Engineer: A tryptophan, with two more close by in sequence, marks the site on our target, the DUF5348 domain-containing protein from Fusobacterium.

The target sequence is: MKKEGVIFFNENLKRYDIGFTTEDNEENYGGLHAGEIFKWWNSESWKWESVRIEYNSDNDTWYLIGENNVKYPVWENMLVRI

The starting antibody Fv is: VH: QVQLQESGPGLVKPSETLSLTCTVSGGSKRFNINFWGWIRQPPGKGLEWIGSIIASSIINYNPSLKSRVTISVDTSKNQFSLKMNSMTAADTAVYYCARDDPRMRLILLSFLDQGFAYWGQGTLVTVSS VL: QSALTQPPSVSGAPGQRVAISCTGSSANIGGGNYVHWYQQLPRTAPKLLIYGNSKRPSGVPDRFSGSQSGTSASLVITGLQPEDEADYFCQSLDYSLRGTVFGTGTKVTVL

The predicted pose of the binder on its target:
Amino acid sequence: MKKEGVIFFNENLKRYDIGFTTEDNEENYGGLHAGEIFKWWNSESWKWESVRIEYNSDNDTWYLIGENNVKYPVWENMLVRI
Amino acid sequence: QVQLQESGPGLVKPSETLSLTCTVSGGSKRFNINFWGWIRQPPGKGLEWIGSIIASSIINYNPSLKSRVTISVDTSKNQFSLKMNSMTAADTAVYYCARDDPRMRLILLSFLDQGFAYWGQGTLVTVSS
Amino acid sequence: QSALTQPPSVSGAPGQRVAISCTGSSANIGGGNYVHWYQQLPRTAPKLLIYGNSKRPSGVPDRFSGSQSGTSASLVITGLQPEDEADYFCQSLDYSLRGTVFGTGTKVTVL
Repeated sequence: MKKEGVIFFNENLKRYDIGFTTEDNEENYGGLHAGEIFKWWNSESWKWESVRIEYNSDNDTWYLIGENNVKYPVWENMLVRI
Repeated sequence: QVQLQESGPGLVKPSETLSLTCTVSGGSKRFNINFWGWIRQPPGKGLEWIGSIIASSIINYNPSLKSRVTISVDTSKNQFSLKMNSMTAADTAVYYCARDDPRMRLILLSFLDQGFAYWGQGTLVTVSS
Repeated sequence: QSALTQPPSVSGAPGQRVAISCTGSSANIGGGNYVHWYQQLPRTAPKLLIYGNSKRPSGVPDRFSGSQSGTSASLVITGLQPEDEADYFCQSLDYSLRGTVFGTGTKVTVL
């Protein structure tokens, strides 16, 4: 069964993470690592699209690689599914 | 307990802009993980979805209204707002704000596909000169 | 135009069973999206009655039940009571609208 959540930067883990549901009882994925694959809700196409999260050590940034190697930035509150 | 309250003018002149605010009290203050909606109901008629904001980032509008509607959130004030331009008599309706329930979201495991568990009392907006 | 179709009215005597249909399309109910139902008593805001096709929020009596099949859904009220006289609306996510669609509404009259 797939879970839907929102992307946030976890300051304790120093990496992006997924928050799943309740505000008072936060359930988190536990930190995303480079190479992990999940689905992202692309509101332009209005579809769930597969992405892989990656880290660029040259400029210290996280990014997403989608279909056809299209790159996206990572931003807070992206709707994701794992 | 989560409570929603609409506020704004009850009378709007034709061609002017409606501005409504939904204020949230009680419950969790983590606004960015909720599904919010504006819905209206003309007198004696059915419910019409105006627009929604999901996870504070995904905004969708009813296509028939999209050209003149703006929805926004202000998390510092726990407010969810609606602006609708170019009002006409056909826009006379009771306007509701509504929100999902985190506990039901845990059961359904979806943000996109939610019912509106909480509703404001509604505010009648009359468009008349 | 993109509304879920409901009968305009249904009626029954106290104690009887009534059923309210909600007919959609492959873009909404038929796309695997949940159906939610609302009861609206006169001059009040809608109240969530059924969510996720068949689940009842706390405080909703078990004489209300929901189901979904194909592109349609149904709300059933058994043991009809005078306080059930209200308008009832279904709701689903709709991929062609990129948003929410409500049903046309059904007035339940208790005879």

How do they meet?

Analyst: Every structure and effect on binding here comes from computation rather than measurement. Numbering is sequential along each chain; HC and LC mark the antibody's heavy and light chains, and unmarked residues are the target's. That tryptophan, W46, lies against HC N60, LC L93, LC Y95 and LC R98. The HC loops also reach hydrophobic W41 and L79 and acidic E4, E23 and E26.

Engineer: What comes of the first trial, HC A55V in CDR-H2 with HC L112G in CDR-H3?

Analyst: It underperforms the starting design in silico. HC A55 only grazes V6 and N77, while HC L112 rests on W41 and L79. The variant has no reliable pose, but glycine plausibly gives up that hydrophobic cover and loosens the loop.

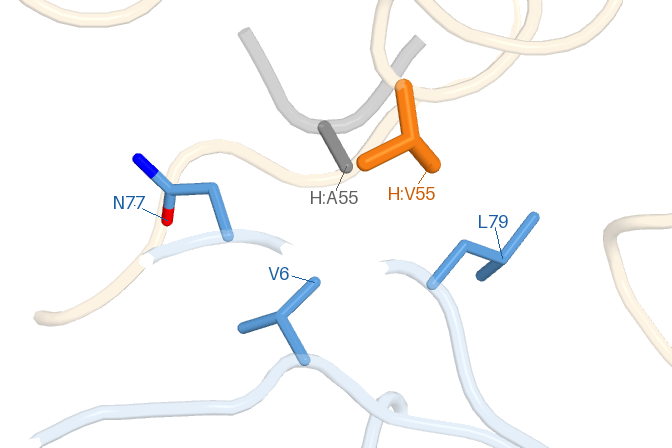
HC A55V near V6, N77 and L79, with the old side chain gray, the new one orange and target residues blue. These views use one predicted model apiece and draw its polar contacts as dashes; some don't hold up in repeat predictions, and the text doesn't count them.

Engineer: What about HC R105T, HC F111M and HC L112P, all in CDR-H3?

Analyst: The set is inferior by the score. Originally HC R105 brushes T21, HC F111 lies against E4, G5 and L79 with a backbone hydrogen bond to E4, and HC L112 covers W41 and L79. The new contacts are uncertain, so no single mutation takes the blame.

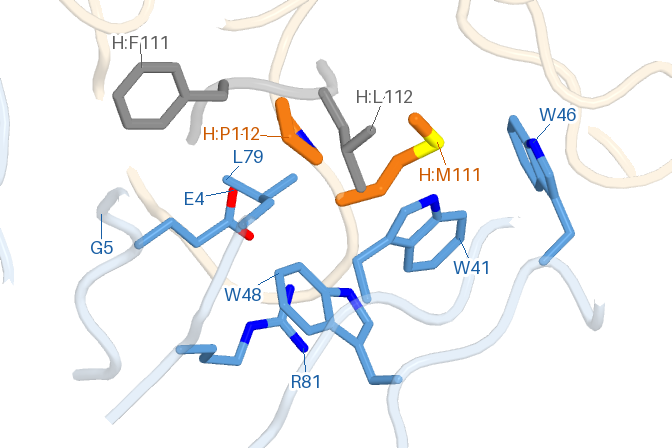
HC F111M and HC L112P, overlaid on the earlier pose, near E4, W41 and L79.

Engineer: And HC N60T in CDR-H2 with LC R98M in CDR-L3?

Analyst: That is predicted to be severely damaging. Both original residues touch W46, and LC R98 also hydrogen-bonds to the E44 backbone. No dependable pose emerges, though methionine's side chain cannot donate such a bond.

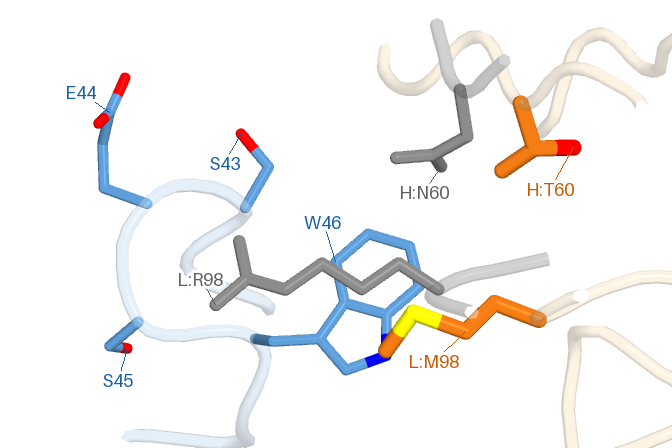
LC R98M and HC N60T beside E44 and W46.

Engineer: How does HC I33K in CDR-H1 fare with HC S110Y in CDR-H3?

Analyst: The pair underperforms in silico. HC I33 contacts T21, and HC S110 hydrogen-bonds to E4. Lysine may bury a charge and tyrosine may overshoot serine's partner, but the variant's placement is unresolved.

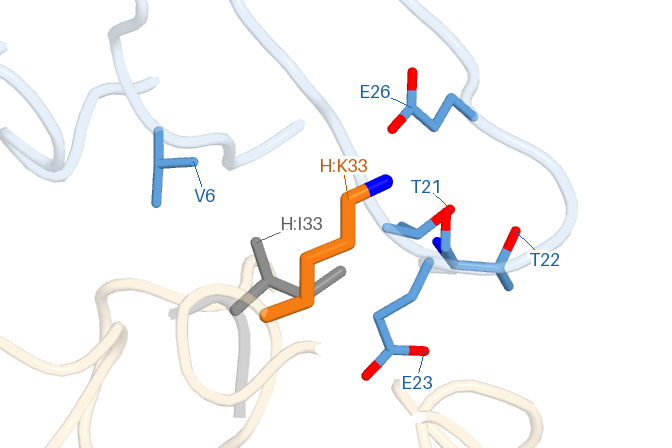
HC I33K, overlaid on the earlier pose, near V6, T21 and E26.

Engineer: Take HC S57F, HC L109I and LC D94N, across CDR-H2, CDR-H3 and CDR-L3.

Analyst: Together they are predicted to be damaging. HC S57 hydrogen-bonds to the N77 backbone, HC L109 meets M1, and LC D94 skims W46. Without a trustworthy pose, crowding of N77 by phenylalanine is only a guess.

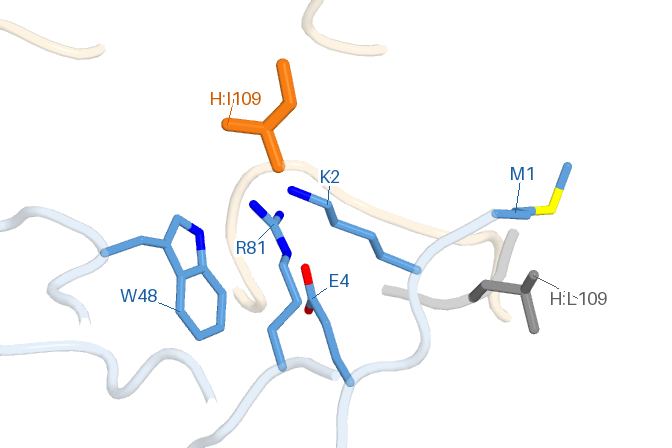
HC L109I, overlaid on the earlier pose, near M1, K2 and R81.

Engineer: What of HC A55Y with HC P102Y and HC L109V in CDR-H3?

Analyst: By the score, it is inferior. HC A55 sits at the edge of V6 and N77, HC P102 against T22, and HC L109 against M1. The tyrosines may be too bulky, although their contacts cannot be assigned.

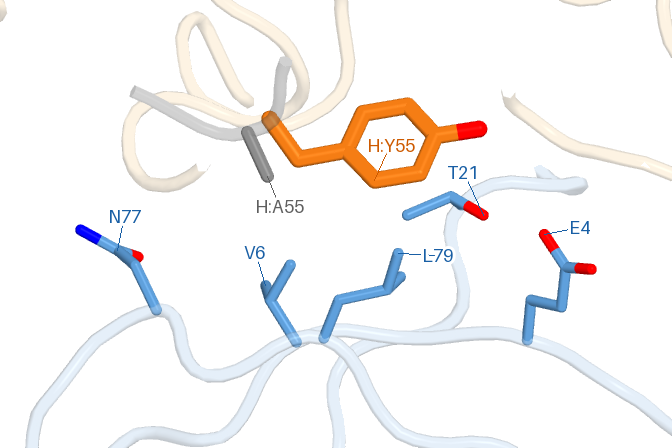
HC A55Y near V6, N77 and L79.

Engineer: Suppose HC S110Y comes with LC D94F and LC Y95N in CDR-L3?

Analyst: This trial underperforms in silico. It alters the serine bonded to E4, the aspartate skimming W46 and the tyrosine resting on W46. The resulting geometry is unclear; losing either the bond or the aromatic contact could matter.

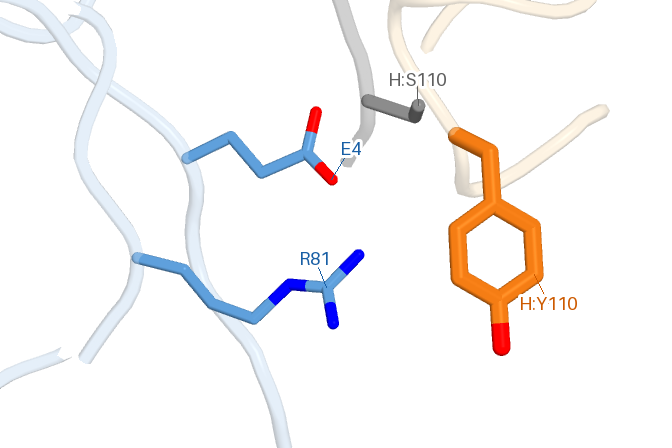
HC S110Y beside E4 and R81.

Engineer: And HC N34H in CDR-H1 with LC R98Y and LC G99S?

Analyst: They are predicted to be damaging. HC N34 has no stable contact and LC G99 hardly reaches W46. Suspicion therefore falls on replacing LC R98, which engages E44 and W46, but there is no firm pose to confirm it.

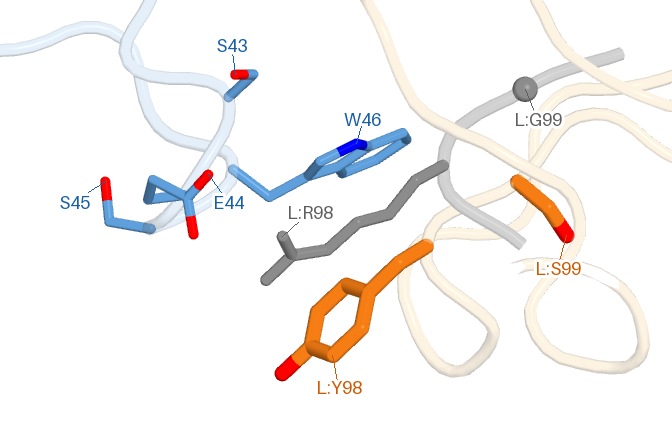
LC R98Y and LC G99S near S43, E44, S45 and W46.

Engineer: How about LC L93I with LC R98I, both in CDR-L3?

Analyst: That is far inferior by the score. Both original side chains lie against W46, and the variant cannot be placed confidently. Branching near the backbone may fit the indole poorly, and isoleucine cannot reproduce arginine's bond to E44.

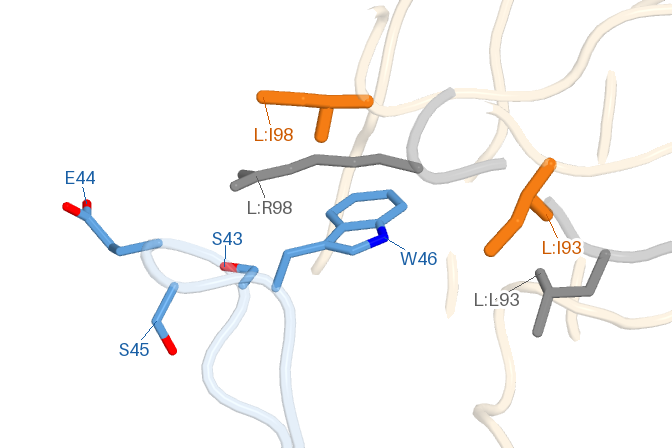
LC R98I and LC L93I beside E44 and W46.

Engineer: What happens with HC N34Y and HC P102A?

Analyst: The combination underperforms in silico. HC N34 has no regular partner, whereas HC P102 leans on T22. Alanine may relax a useful bend in CDR-H3, though the new arrangement is undetermined.

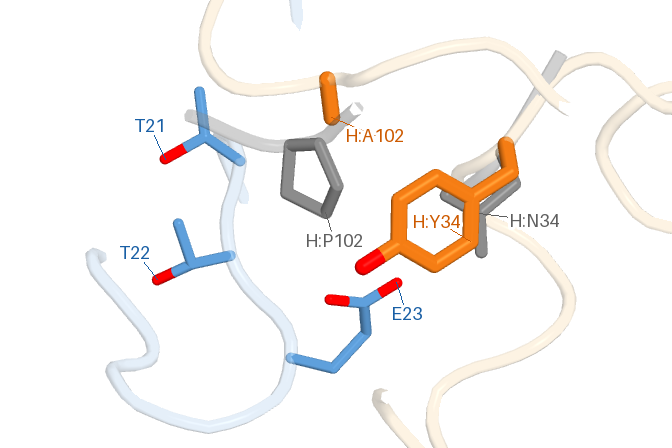
HC P102A and HC N34Y, overlaid on the earlier pose, near T21, T22 and E23.

Engineer: And HC I58L in CDR-H2 with LC D94Y?

Analyst: It is predicted to be damaging. HC I58 fits against W41 and L79, and LC D94 borders W46. With no settled pose, the contacts cannot separate leucine's altered shape from tyrosine's bulk.

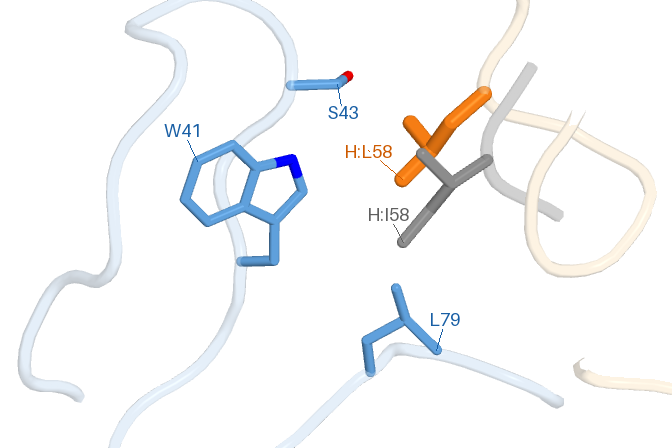
HC I58L near W41, S43 and L79.

Engineer: What does HC S57T do alongside HC L112P?

Analyst: It outperforms the starting design in silico and becomes the running best. HC T57 loses serine's hydrogen bond and only brushes N77. HC P112 trades leucine's W41 contact for E4 and W48 while keeping L79. HC F111 moves from E4 onto W41, HC I54 reaches L79, and HC R105 forms a salt bridge with E4, although HC P102 leaves T22 and HC L109 leaves M1.

Proline may set CDR-H3 in a better-fitting shape. The same mutation is in an earlier, inferior variant with HC R105T and HC F111M, so any benefit may depend on those neighbours or on HC S57T.

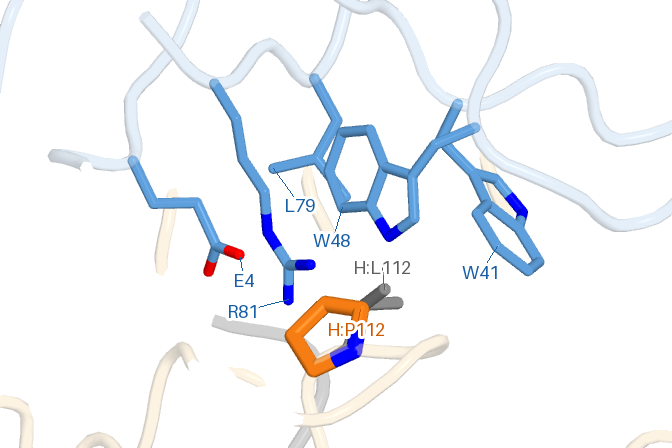
HC L112P among E4, W41, W48 and L79.

Engineer: On that background, what about HC R103A and HC P112F in CDR-H3?

Analyst: They underperform heavily in silico. Alanine cannot keep the salt bridge from HC R103 to E23, and phenylalanine replaces the compact ring against E4, W48 and L79. Either could be costly, and no convincing pose distinguishes them.

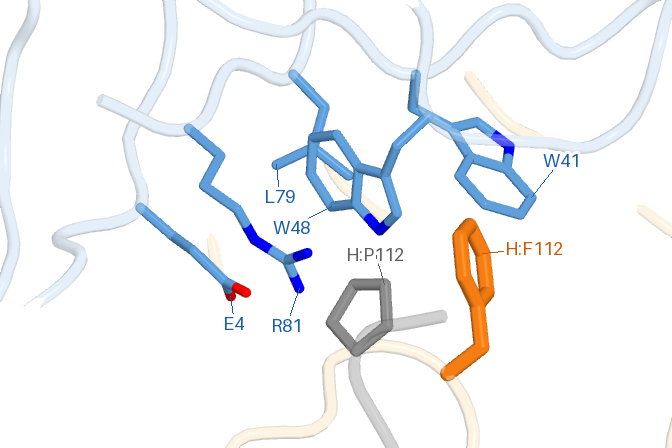
HC P112F near E4, W48 and L79.

Engineer: How do HC I33L and HC N34Y fare together in CDR-H1?

Analyst: The pair is superior by the score, and both are carried forward. Where isoleucine touches only T21, HC L33 spreads across V6, G19, T21 and E26. HC Y34 turns an idle position into one that rests on T21 and hydrogen-bonds to E26. HC S28 also bonds to E26, HC R103 bonds to the E23 backbone, and HC A55 meets V6, while HC R30 gives up G19 and its bonds to the F20 and E27 backbones.

Fuller coverage of these strands probably helps. Tyrosine does not guarantee a gain, given its earlier result with HC P102A.

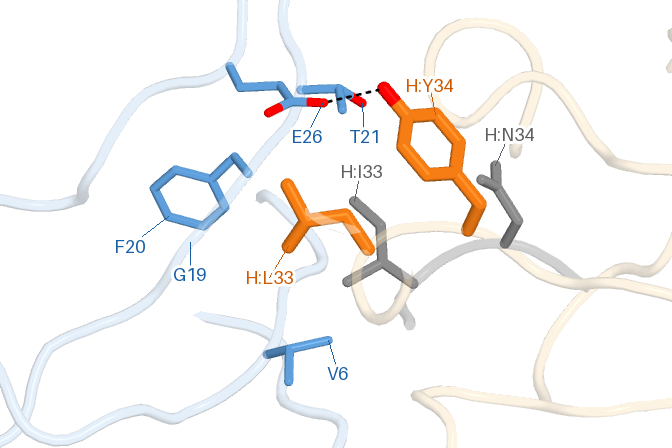
HC I33L and HC N34Y beside V6, G19, T21 and E26.

Engineer: Consider HC R30H in CDR-H1, with HC I107E and HC F111D in CDR-H3.

Analyst: That is predicted to be highly damaging. HC H30 keeps E26 but loses the hydrogen bond to N28. HC I107 lies along K2, K3, E4 and R81, with a backbone bond to R81, whereas glutamate holds none of them. HC D111 retains W41 but drops W46. Despite some new contacts elsewhere, HC L33 loses E26 and HC Y34 loses its bond there. Carboxylates seem poor substitutes for hydrophobic groups beside tryptophans and acidic E4.

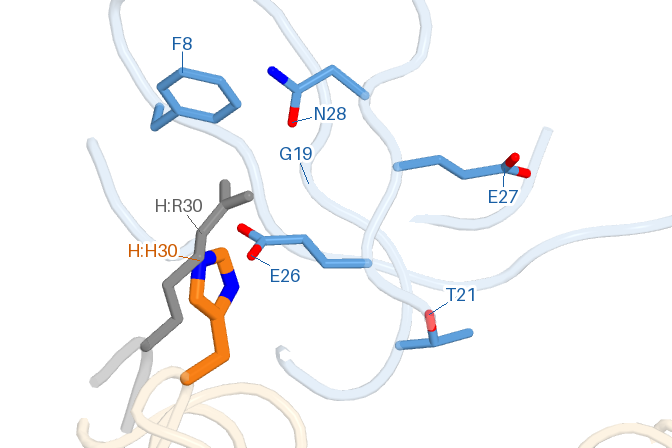
HC R30H near E26, E27 and N28.

Engineer: What about HC R30K and HC F35V in CDR-H1, plus LC G99R?

Analyst: By the score, it is far inferior to the running best. HC K30 stays on E26 without bonding to N28, so positive charge alone may not replace arginine. HC V35 loses phenylalanine's contact with L79, and LC R99 finds no lasting partner where glycine skims W46. HC K29 gains E26, but HC S28 and HC L33 lose their holds on it, and HC Y34 slips off T21.

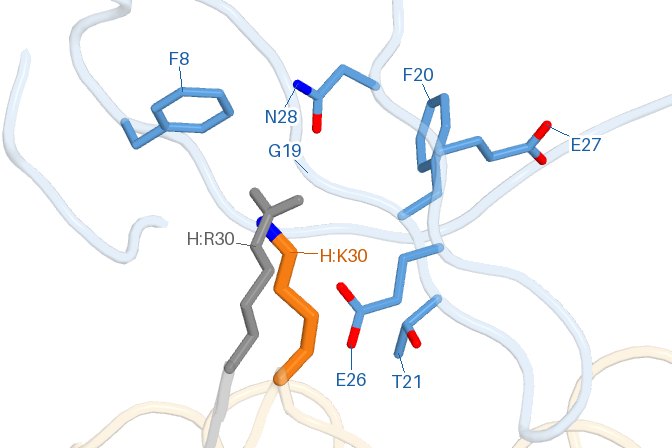
HC R30K near G19, E26 and N28.

Engineer: And HC F35Y, HC I59T and HC L109Q, one in each HC loop?

Analyst: They are predicted to be strongly advantageous, giving a new running best. HC Y35 exchanges contact with L79 for a hydrogen bond to E4. HC position 59 stays off the target, and HC Q109 keeps leucine's backbone bond to R81. HC A55 gains N77 and HC P102 regains T22, while HC R103 loses its bond to the E23 backbone. A hydroxyl meeting a carboxylate is an appealing explanation, but no variant isolates it.

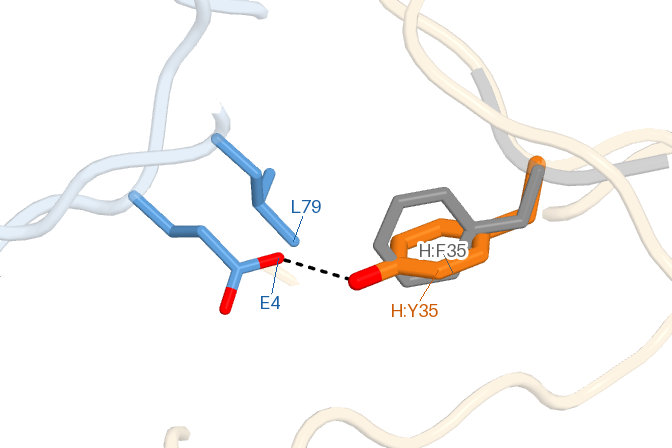
HC F35Y beside E4 and L79.

Engineer: Which design is best overall?

Analyst: That one, which far outperforms the start in silico and has a confidently modelled interface. Its HC carries I33L, N34Y, F35Y, S57T, I59T, L109Q and L112P, and its LC is unchanged.

Its sequence is: VH: QVQLQESGPGLVKPSETLSLTCTVSGGSKRFNLYYWGWIRQPPGKGLEWIGSIIASTITNYNPSLKSRVTISVDTSKNQFSLKMNSMTAADTAVYYCARDDPRMRLILQSFPDQGFAYWGQGTLVTVSS VL: QSALTQPPSVSGAPGQRVAISCTGSSANIGGGNYVHWYQQLPRTAPKLLIYGNSKRPSGVPDRFSGSQSGTSASLVITGLQPEDEADYFCQSLDYSLRGTVFGTGTKVTVL

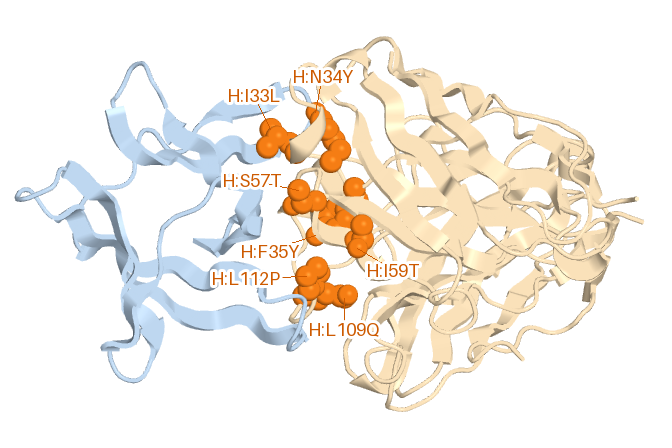
The final complex, with the target pale blue, the binder pale orange and side chains that differ from the start as orange spheres.

Engineer: So what does this target want from a binder?

Analyst: The predictions favor hydrophobic cover for W41, W46, W48 and L79, supplied by aromatic HC F111, compact HC P112, and aliphatic HC I54, HC I58 and LC L93. Across V6, G19 and T21, they favor leucine at HC 33.

Around those patches they favor hydrogen-bond donors: tyrosines at HC 34 and HC 35 for E26 and E4, and arginines at HC 30 and LC 98 for N28 and the E44 backbone. CDR-H3 adds backbone bonds to R81 and W48.

They disfavor replacing those arginines, putting acidic residues at HC 107 and HC 111, shrinking HC 35, or using glycine or phenylalanine at HC 112. Because every trial combines mutations, each preference is an inference from the combinations tried.